Minibinder variants against the Amycolatopsis hemerythrin domain-containing protein

The target is a hemerythrin domain-containing protein from Amycolatopsis, and the binder is a 63-residue minibinder.

Target sequence: MAVTDPAEPMREILHHHAVLRRGLEQRVGALCATAERDAPYDETLTALRGYLATEIMPHAEAEERTLYAAAVTQARGSELVRGLTAEHRELAGLADRLGTGGGGETVAAVAESIATLFASHVAKENDLLLPALTDSGADLASLLAEMSRWTAGAGGNRE

Starting binder sequence: SEESEEEIYFRVLERVWEEATENEDKDFEELAKSPEFKGFPPSEIEFFKKTFKRIVERRKEER

Modelled complex:
Amino acid sequence: MAVTDPAEPMREILHHHAVLRRGLEQRVGALCATAERDAPYDETLTALRGYLATEIMPHAEAEERTLYAAAVTQARGSELVRGLTAEHRELAGLADRLGTGGGGETVAAVAESIATLFASHVAKENDLLLPALTDSGADLASLLAEMSRWTAGAGGNRE
Amino acid sequence: SEESEEEIYFRVLERVWEEATENEDKDFEELAKSPEFKGFPPSEIEFFKKTFKRIVERRKEER
Repeated sequence: MAVTDPAEPMREILHHHAVLRRGLEQRVGALCATAERDAPYDETLTALRGYLATEIMPHAEAEERTLYAAAVTQARGSELVRGLTAEHRELAGLADRLGTGGGGETVAAVAESIATLFASHVAKENDLLLPALTDSGADLASLLAEMSRWTAGAGGNRE
Repeated sequence: SEESEEEIYFRVLERVWEEATENEDKDFEELAKSPEFKGFPPSEIEFFKKTFKRIVERRKEER
């Protein structure tokens, strides 16, 4: 059936990025608000760390195995992929630091850095990576299906 | 040592991205006068221009 809108896989990836970003920002906001009140932040920290572990980081791994692998083989793709991959590693490092941060300000600062980095990172993927893939003729629908299989297998239980 | 052609390309692409996201009113033609665009073939200059415009339009839609 050749009725598929060629732009639909792009829109689906963009939508998923927006969902991930919104969920991250909500959880960072909750943690920061709790820390500002000098209230115990165990619950909001656990929620943020859980979201990073079950949604953000598995999505990042799926990208590296699918979108980034496809992009690195394209002309001019290797340095873009290297830069985006380094940002995934930076996110992972910040996520590890959430559990070891001192005091409310320190935890809040790390959380804000995570939200800021993720927003910039996703914007680069949307603005640079996805157009590079479509311009090179990559099959985004197949890549998206592959990403979905990676994320489905990573969690076992969704959420 | 010396920056590779790919490293130069990526640095310029990042510059295009930064200018488009931070300064919506900037004209690509003014950006392209910078020396860092010297030496790219017309097809890559056209690609940078299209990329700049796409990002600016996306930013306007997000308002």

The structures described here are models, and every effect on binding is a computed judgment, drawn from how a structure prediction model rated the interface; nothing was measured.

The first variant carried one replacement, E7Q, in helix 1 of the binder. Following E7Q, the binder–target complex showed improved predicted binding. E7 had rested against the target's E79, a helix residue with the same negative charge. Q7 kept that contact without the charge. Relief of the repulsion between two acids probably explains the gain. The E7Q design became the incumbent.

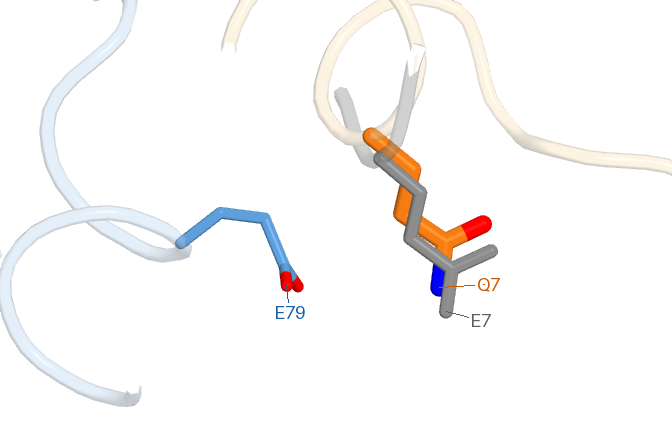
Close-up of E7Q, with the old side chain in gray, the new one in orange and target residue E79 in blue. The close-ups each come from a single predicted structure, whose polar contacts are dashed; the text counts only contacts that most of the models share.

Next came Y9D, also in helix 1. The predicted interface for Y9D against the target was likely far worse than that of the incumbent. Y9 had laid its aromatic ring against R76, a loop residue of the target. With D9 in its place, the model no longer placed the complex with any confidence, so there were no new contacts to read. An aspartate might have been expected to pair with an arginine, but the loss of a large aromatic surface seems to have mattered more. The incumbent stayed.

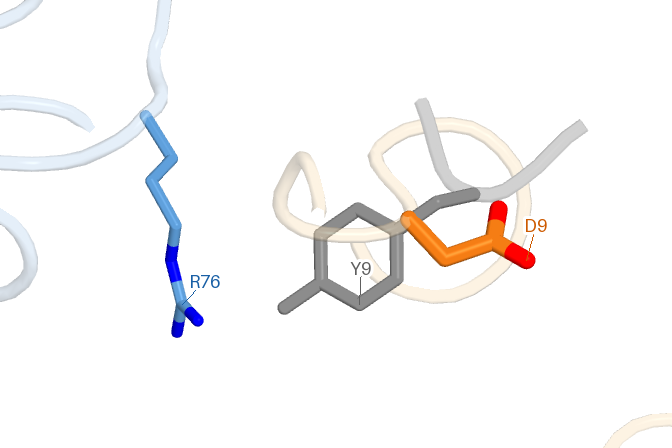
Close-up of Y9D, showing the old side chain in gray, the new one in orange and target residue R76 in blue.

The third variant was F10A, one position further along helix 1. Note re F10A: it was predicted to leave affinity for the target about as it was. F10 had covered the target's E79 and L80, while A10 reached only E79. Elsewhere, the binder's F47 picked up contacts with the target's A132 and D135, which may have offset the smaller side chain. With no clear gain, the incumbent was kept.

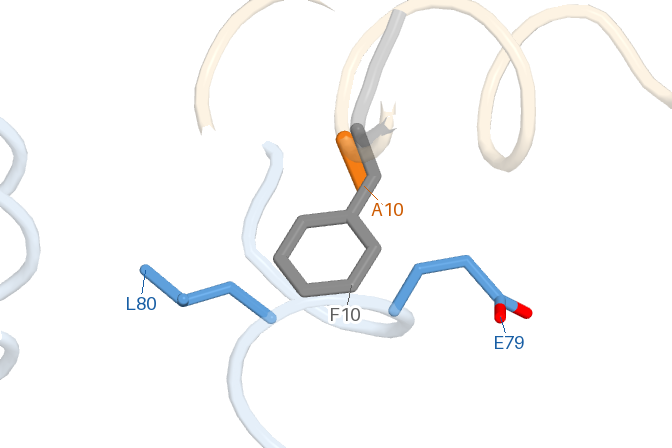
Close-up of F10A, with the old side chain in gray, the new one in orange and target residues E79 and L80 in blue.

Position 7 was then revisited with Q7A. Tried Q7A; binding to the target dropped, per the model. Q7 had been in contact with the target's E79, and A7 made no lasting contact with the target at all. Alanine has neither the length nor the polar group of glutamine, which is the likely reason for the loss. Q7 stayed in the incumbent.

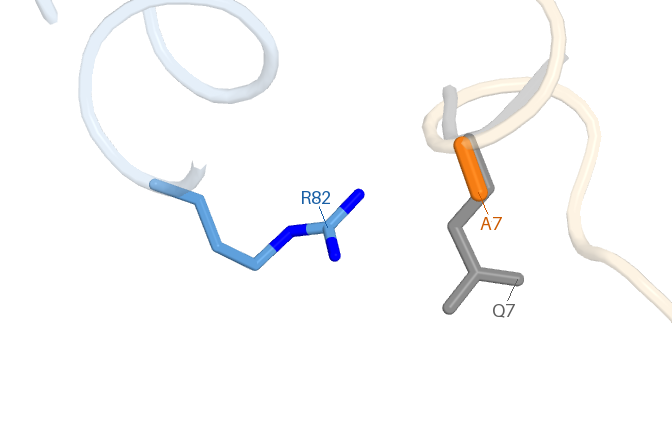
Close-up of Q7A, with the old binder laid onto the new pose and target residue R82 in blue.

The following variant was E14L, in helix 1. The E14L form of the binder was predicted to grip the target more tightly. This was a surprise on the contacts alone: E14 had formed a salt bridge with the target's K124, whereas L14 only grazed K124 and L128. The contacts do not explain the improvement. L14 went into the incumbent.

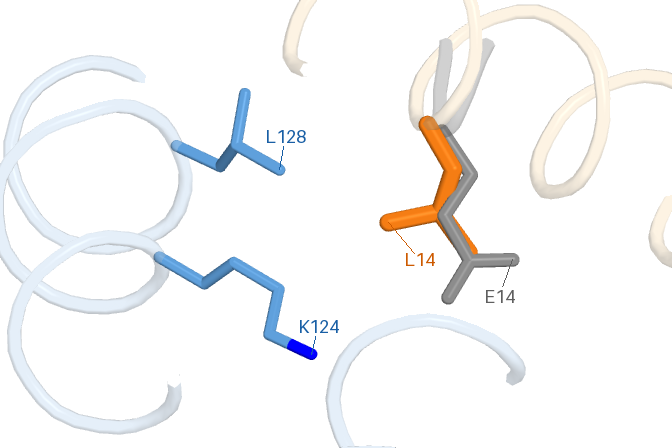
Close-up of E14L, showing the old side chain in gray, the new one in orange and target residues K124 and L128 in blue.

A triple variant, Q7R/L13M/R54F, changed two positions in helix 1 and one in helix 3. Q7R/L13M/R54F was expected to weaken the complex with the target. Contacts were largely kept: R7 still met the target's E79, M13 still met L128, and F54 touched D127 as well as the P131 that R54 had covered. The contacts therefore do not account for the loss, and because the three replacements came together, none can be singled out. All three were dropped.

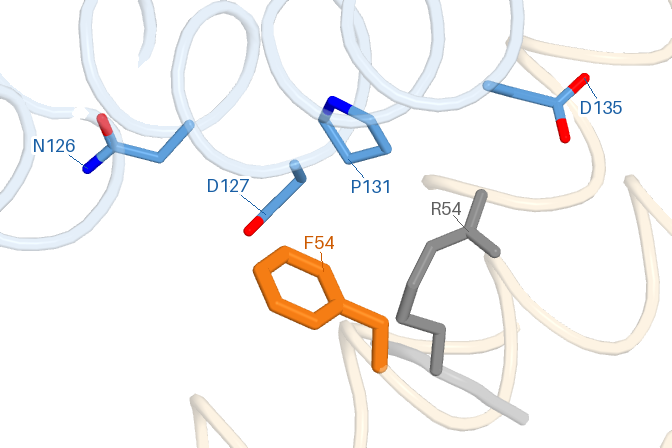
Close-up of R54F from the triple variant, with the old side chain in gray, the new one in orange and target residues N126, D127, P131 and D135 in blue.

E44Q, in helix 3, was the next replacement. Following E44Q, the binder–target complex showed impaired predicted binding. E44 had paired with the target's R76 through a salt bridge, and Q44 held on to the same residue through a hydrogen bond only. Glutamine is similar in size to glutamate but carries no charge, so the lost attraction to a positive arginine is the probable cause. E44 remained in the incumbent.

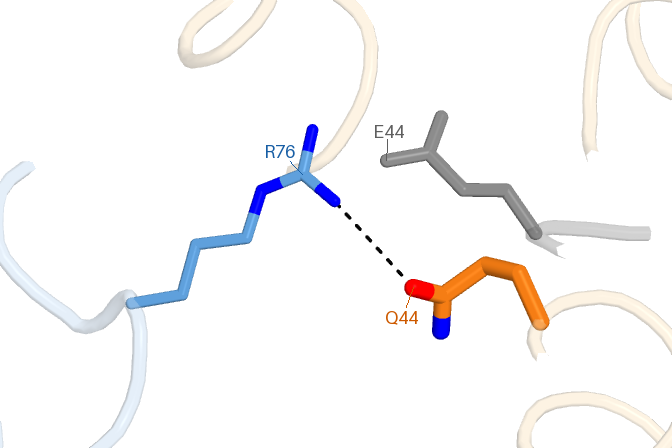
Close-up of E44Q, with the old side chain in gray, the new one in orange and target residue R76 in blue.

The next variant returned to position 10 with F10I. The predicted interface for F10I was likely about equal to that of the incumbent. I10 covered the same two target residues as F10, E79 and L80. Nearby, the binder's E6 gave up its salt bridge with R76 and instead met E79 and hydrogen-bonded to the backbone of S78 and E79. A smaller hydrophobic side chain seems to serve here about as well as the aromatic one. The incumbent was unchanged.

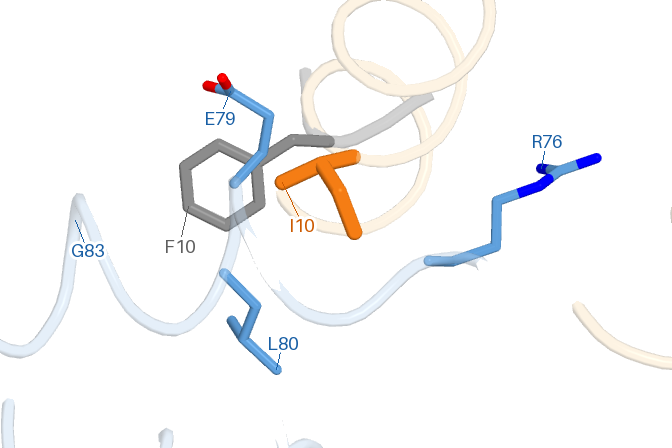
Close-up of F10I, showing the old side chain in gray, the new one in orange and target residues R76, E79, L80 and G83 in blue.

Y9D was tried a second time, now in an incumbent that also carried L14. Note re Y9D: it was again predicted to weaken affinity for the target, and by a large margin. Y9 still lay against the target's R76 in the incumbent, and D9 again left the model without a reliable placement. The repeat suggests that the need for a bulky side chain here did not depend on what occupied position 14. Y9 stayed.

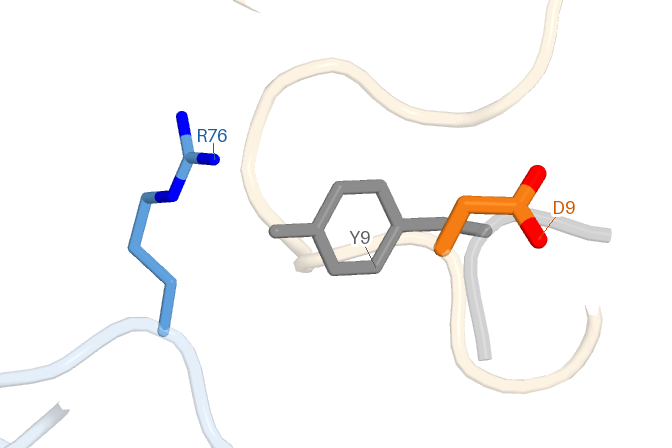
Close-up of this second Y9D variant, with the old side chain in gray, the new one in orange and target residue R76 in blue.

R54H, in helix 3, followed. Tried R54H; binding to the target dropped, per the model. R54 had covered the target's P131, and H54 kept no lasting contact with the target. Histidine is shorter than arginine, so it may simply have failed to reach. The incumbent kept R54.

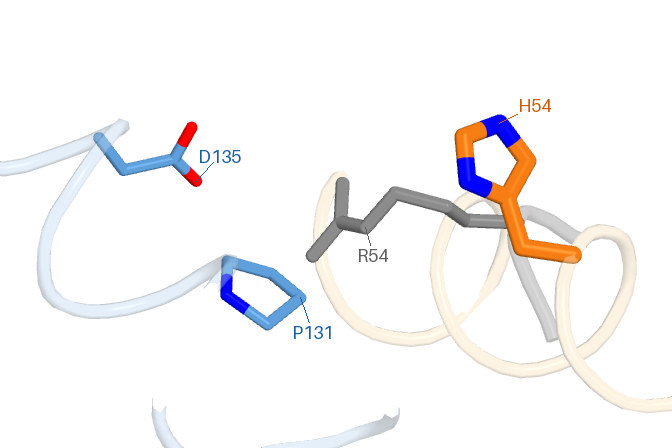
Close-up of R54H, with the old side chain in gray, the new one in orange and target residues P131 and D135 in blue.

The next replacement was F47H, also in helix 3. The F47H form of the binder was predicted to grip the target more tightly. Both F47 and H47 made only a marginal contact with the target's D135. Histidine is the more polar of the two and may sit more comfortably near an acid, but so slight a contact hardly explains the gain. H47 joined the incumbent.

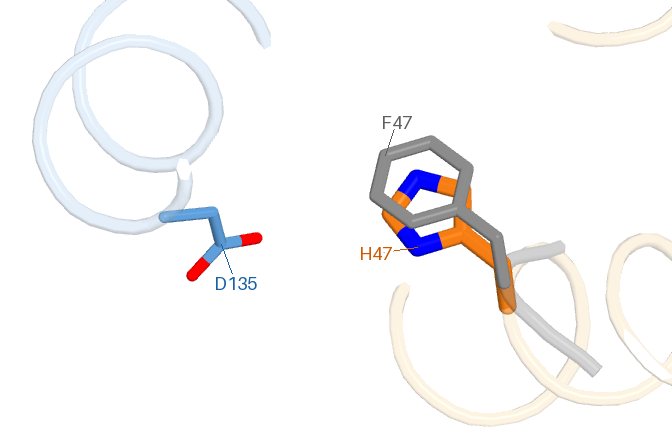
Close-up of F47H, showing the old side chain in gray, the new one in orange and target residue D135 in blue.

L13D then put an acid in the middle of helix 1's contact surface. L13D was expected to weaken the complex with the target severely. L13 had rested against the target's L128, a hydrophobic contact between two leucines. D13 only brushed R76 and L128. A charged side chain is a poor partner for leucine, and the marginal approach to R76 evidently did not compensate. L13 was retained.

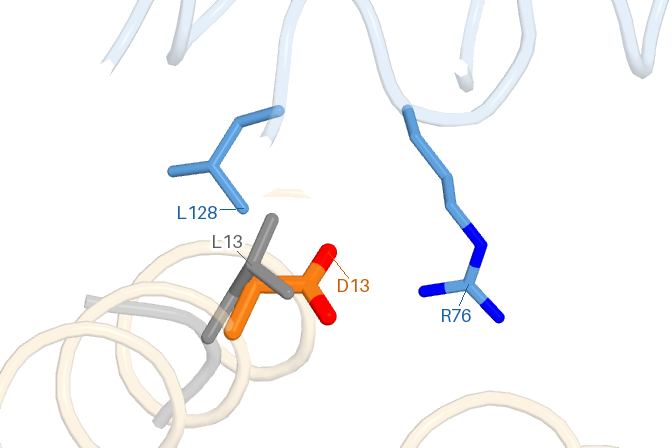
Close-up of L13D, with the old side chain in gray, the new one in orange and target residues R76 and L128 in blue.

Another triple variant, Q7L/F10L/W17L, placed leucine at three helix 1 positions. Following Q7L/F10L/W17L, the binder–target complex showed impaired predicted binding. L7 had only a faint contact with the target's E79, while L10 still covered E79 and L80. L17 kept K124, D127 and L128 but lost A123 and the hydrogen bond that W17 had made to D127. New contacts from E6 to S78 and E79, and from L14 to K124, did not make up the difference. The losses at 7 and 17 are plausible causes, but the variant cannot separate them. The incumbent stood.

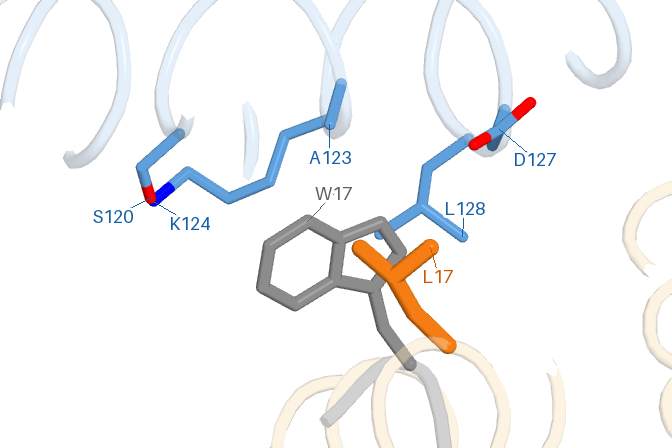
Close-up of W17L from the triple variant, with the old side chain in gray, the new one in orange and target residues S120, A123, K124, D127 and L128 in blue.

L13M was next, this time on its own. The predicted interface for L13M was likely about equal to that of the incumbent. M13 met the target's L128 just as L13 had. Both side chains are hydrophobic and of similar size, which fits the lack of change. The incumbent kept leucine.

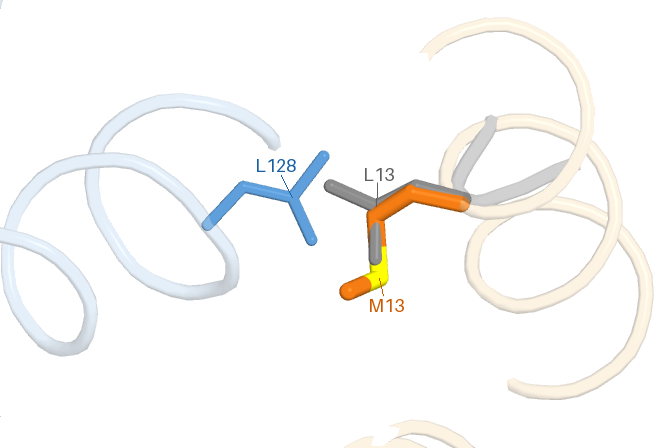
Close-up of L13M, showing the old side chain in gray, the new one in orange and target residue L128 in blue.

Position 10 came up again with F10W. Note re F10W: it was predicted to weaken affinity for the target. On contacts alone W10 looked richer, since it kept E79 and L80 and added a hydrogen bond to the backbone of the target's R76. The contacts do not explain the loss; tryptophan's greater bulk may be hard to accommodate here. F10 stayed.

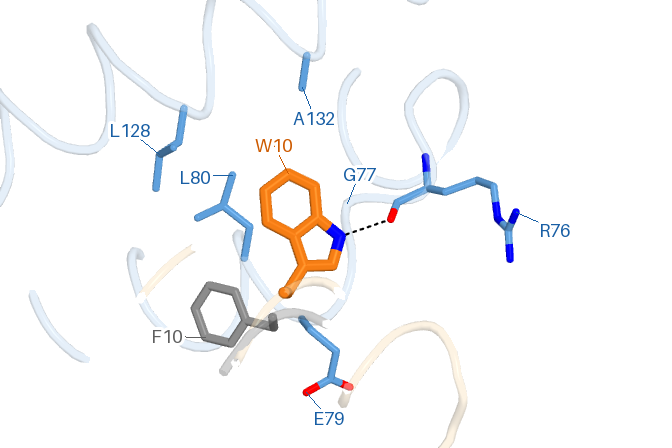
Close-up of F10W, with the old side chain in gray, the new one in orange and target residues R76, G77, E79, L80, L128 and A132 in blue.

E6P replaced an acid near the start of helix 1. Tried E6P; binding to the target dropped sharply, per the model. E6 had been resting against the target's E79, and P6 did the same, so the listed contact does not account for so large a loss. Proline often disturbs a helix, and that is a possible reason. The incumbent was left as it was.

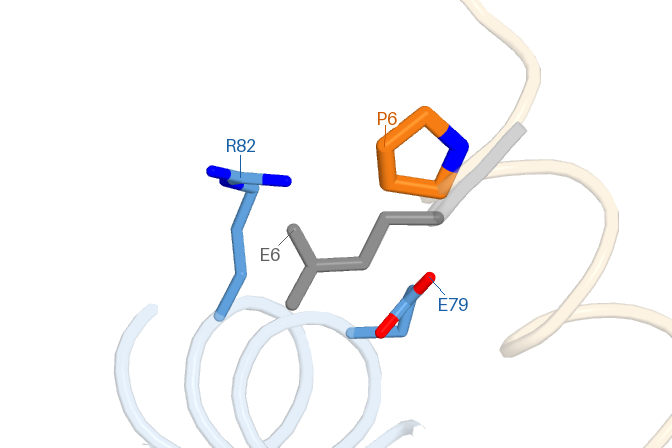
Close-up of E6P, with the old binder laid onto the new pose and target residues E79 and R82 in blue.

The next variant, E6D/I8L/E24P, combined two helix 1 positions with one in a loop. The E6D/I8L/E24P form of the binder was predicted to grip the target more tightly. D6 formed a salt bridge with the target's R76, where E6 had been resting against E79. Positions 8 and 24 made no lasting target contact before or after. Elsewhere, the backbone of E5 hydrogen-bonded to R76, and R59 formed a salt bridge with D127. The added charge pairs are a reasonable explanation, but credit cannot be divided among the three replacements. All three entered the incumbent.

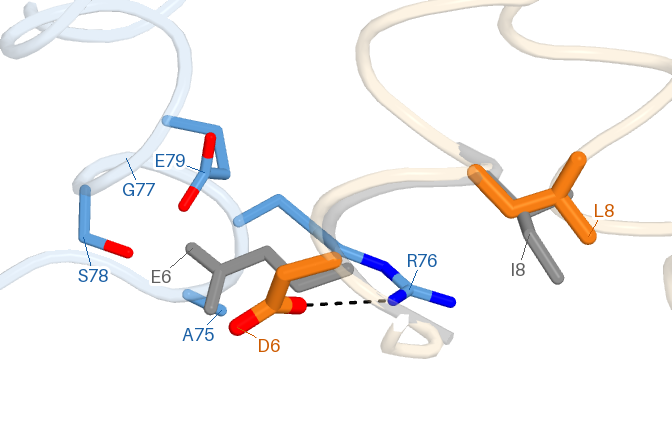
Close-up of E6D and I8L, with the old side chains in gray, the new ones in orange and target residues A75, R76, G77, S78 and E79 in blue.

The last variant was F10V. F10V was expected to leave the complex with the target about as it was. V10 still covered the target's E79 and L80, and L14 gained a contact with K124. As with the alanine and isoleucine variants, a smaller hydrophobic side chain seems to have been enough. The incumbent kept F10.

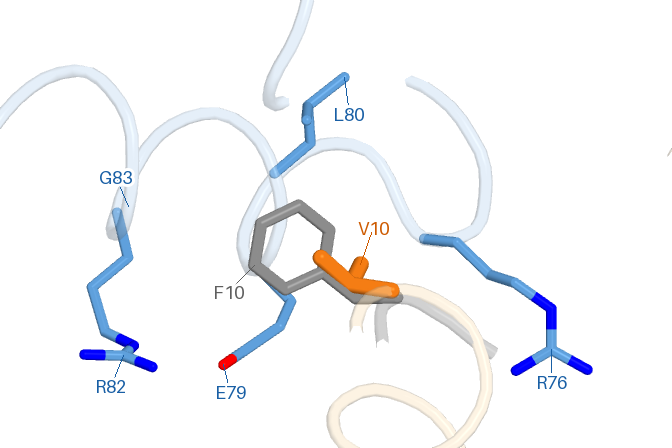
Close-up of F10V, showing the old side chain in gray, the new one in orange and target residues R76, E79, L80, R82 and G83 in blue.

The best design overall was therefore the E6D/I8L/E24P variant, which also carried E7Q, E14L and F47H. It was predicted to bind far better than the starting design.

Final binder sequence: SEESEDQLYFRVLLRVWEEATENPDKDFEELAKSPEFKGFPPSEIEHFKKTFKRIVERRKEER

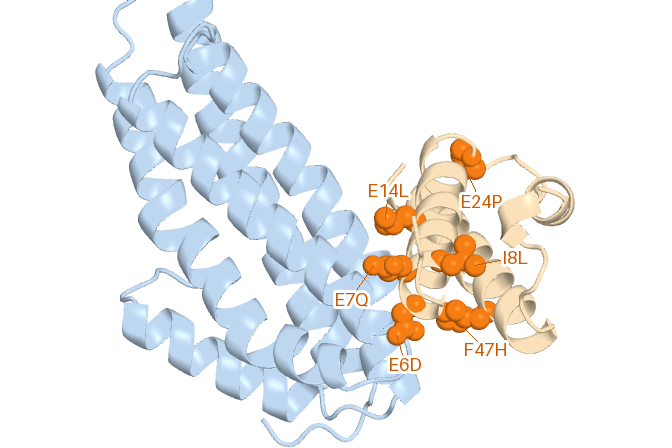
The whole final complex, with the target in pale blue, the binder in pale orange and the side chains that differ from the start as orange spheres.

For this target, the predictions favor a helix 1 that presents a mostly uncharged face, with acids kept for the target's R76. Position 9 wants tyrosine against R76; aspartate failed there twice, and nothing else was tried. Position 13 wants a hydrophobic side chain against L128: leucine and methionine were equivalent, and aspartate was very poor. Position 10 accepts phenylalanine, isoleucine, valine or alanine over E79 and L80, but not tryptophan. Position 7, facing the acidic E79, does best with glutamine, ahead of glutamate and alanine; arginine and leucine appeared there only in losing combinations. W17 has the broadest contacts and is best kept, although its only replacement was also part of a combination.

Around R76, position 44 should stay glutamate, since the uncharged glutamine did worse. An acid also suits position 6, where proline should be avoided; the case for aspartate over glutamate rests on a combined variant. In helix 3, R54 is favored over histidine for covering P131, while R58 and R59 offer positive charge to D127, though neither was tested by replacement. Leucine at 14 and histidine at 47 were also favored, for reasons the contacts leave open.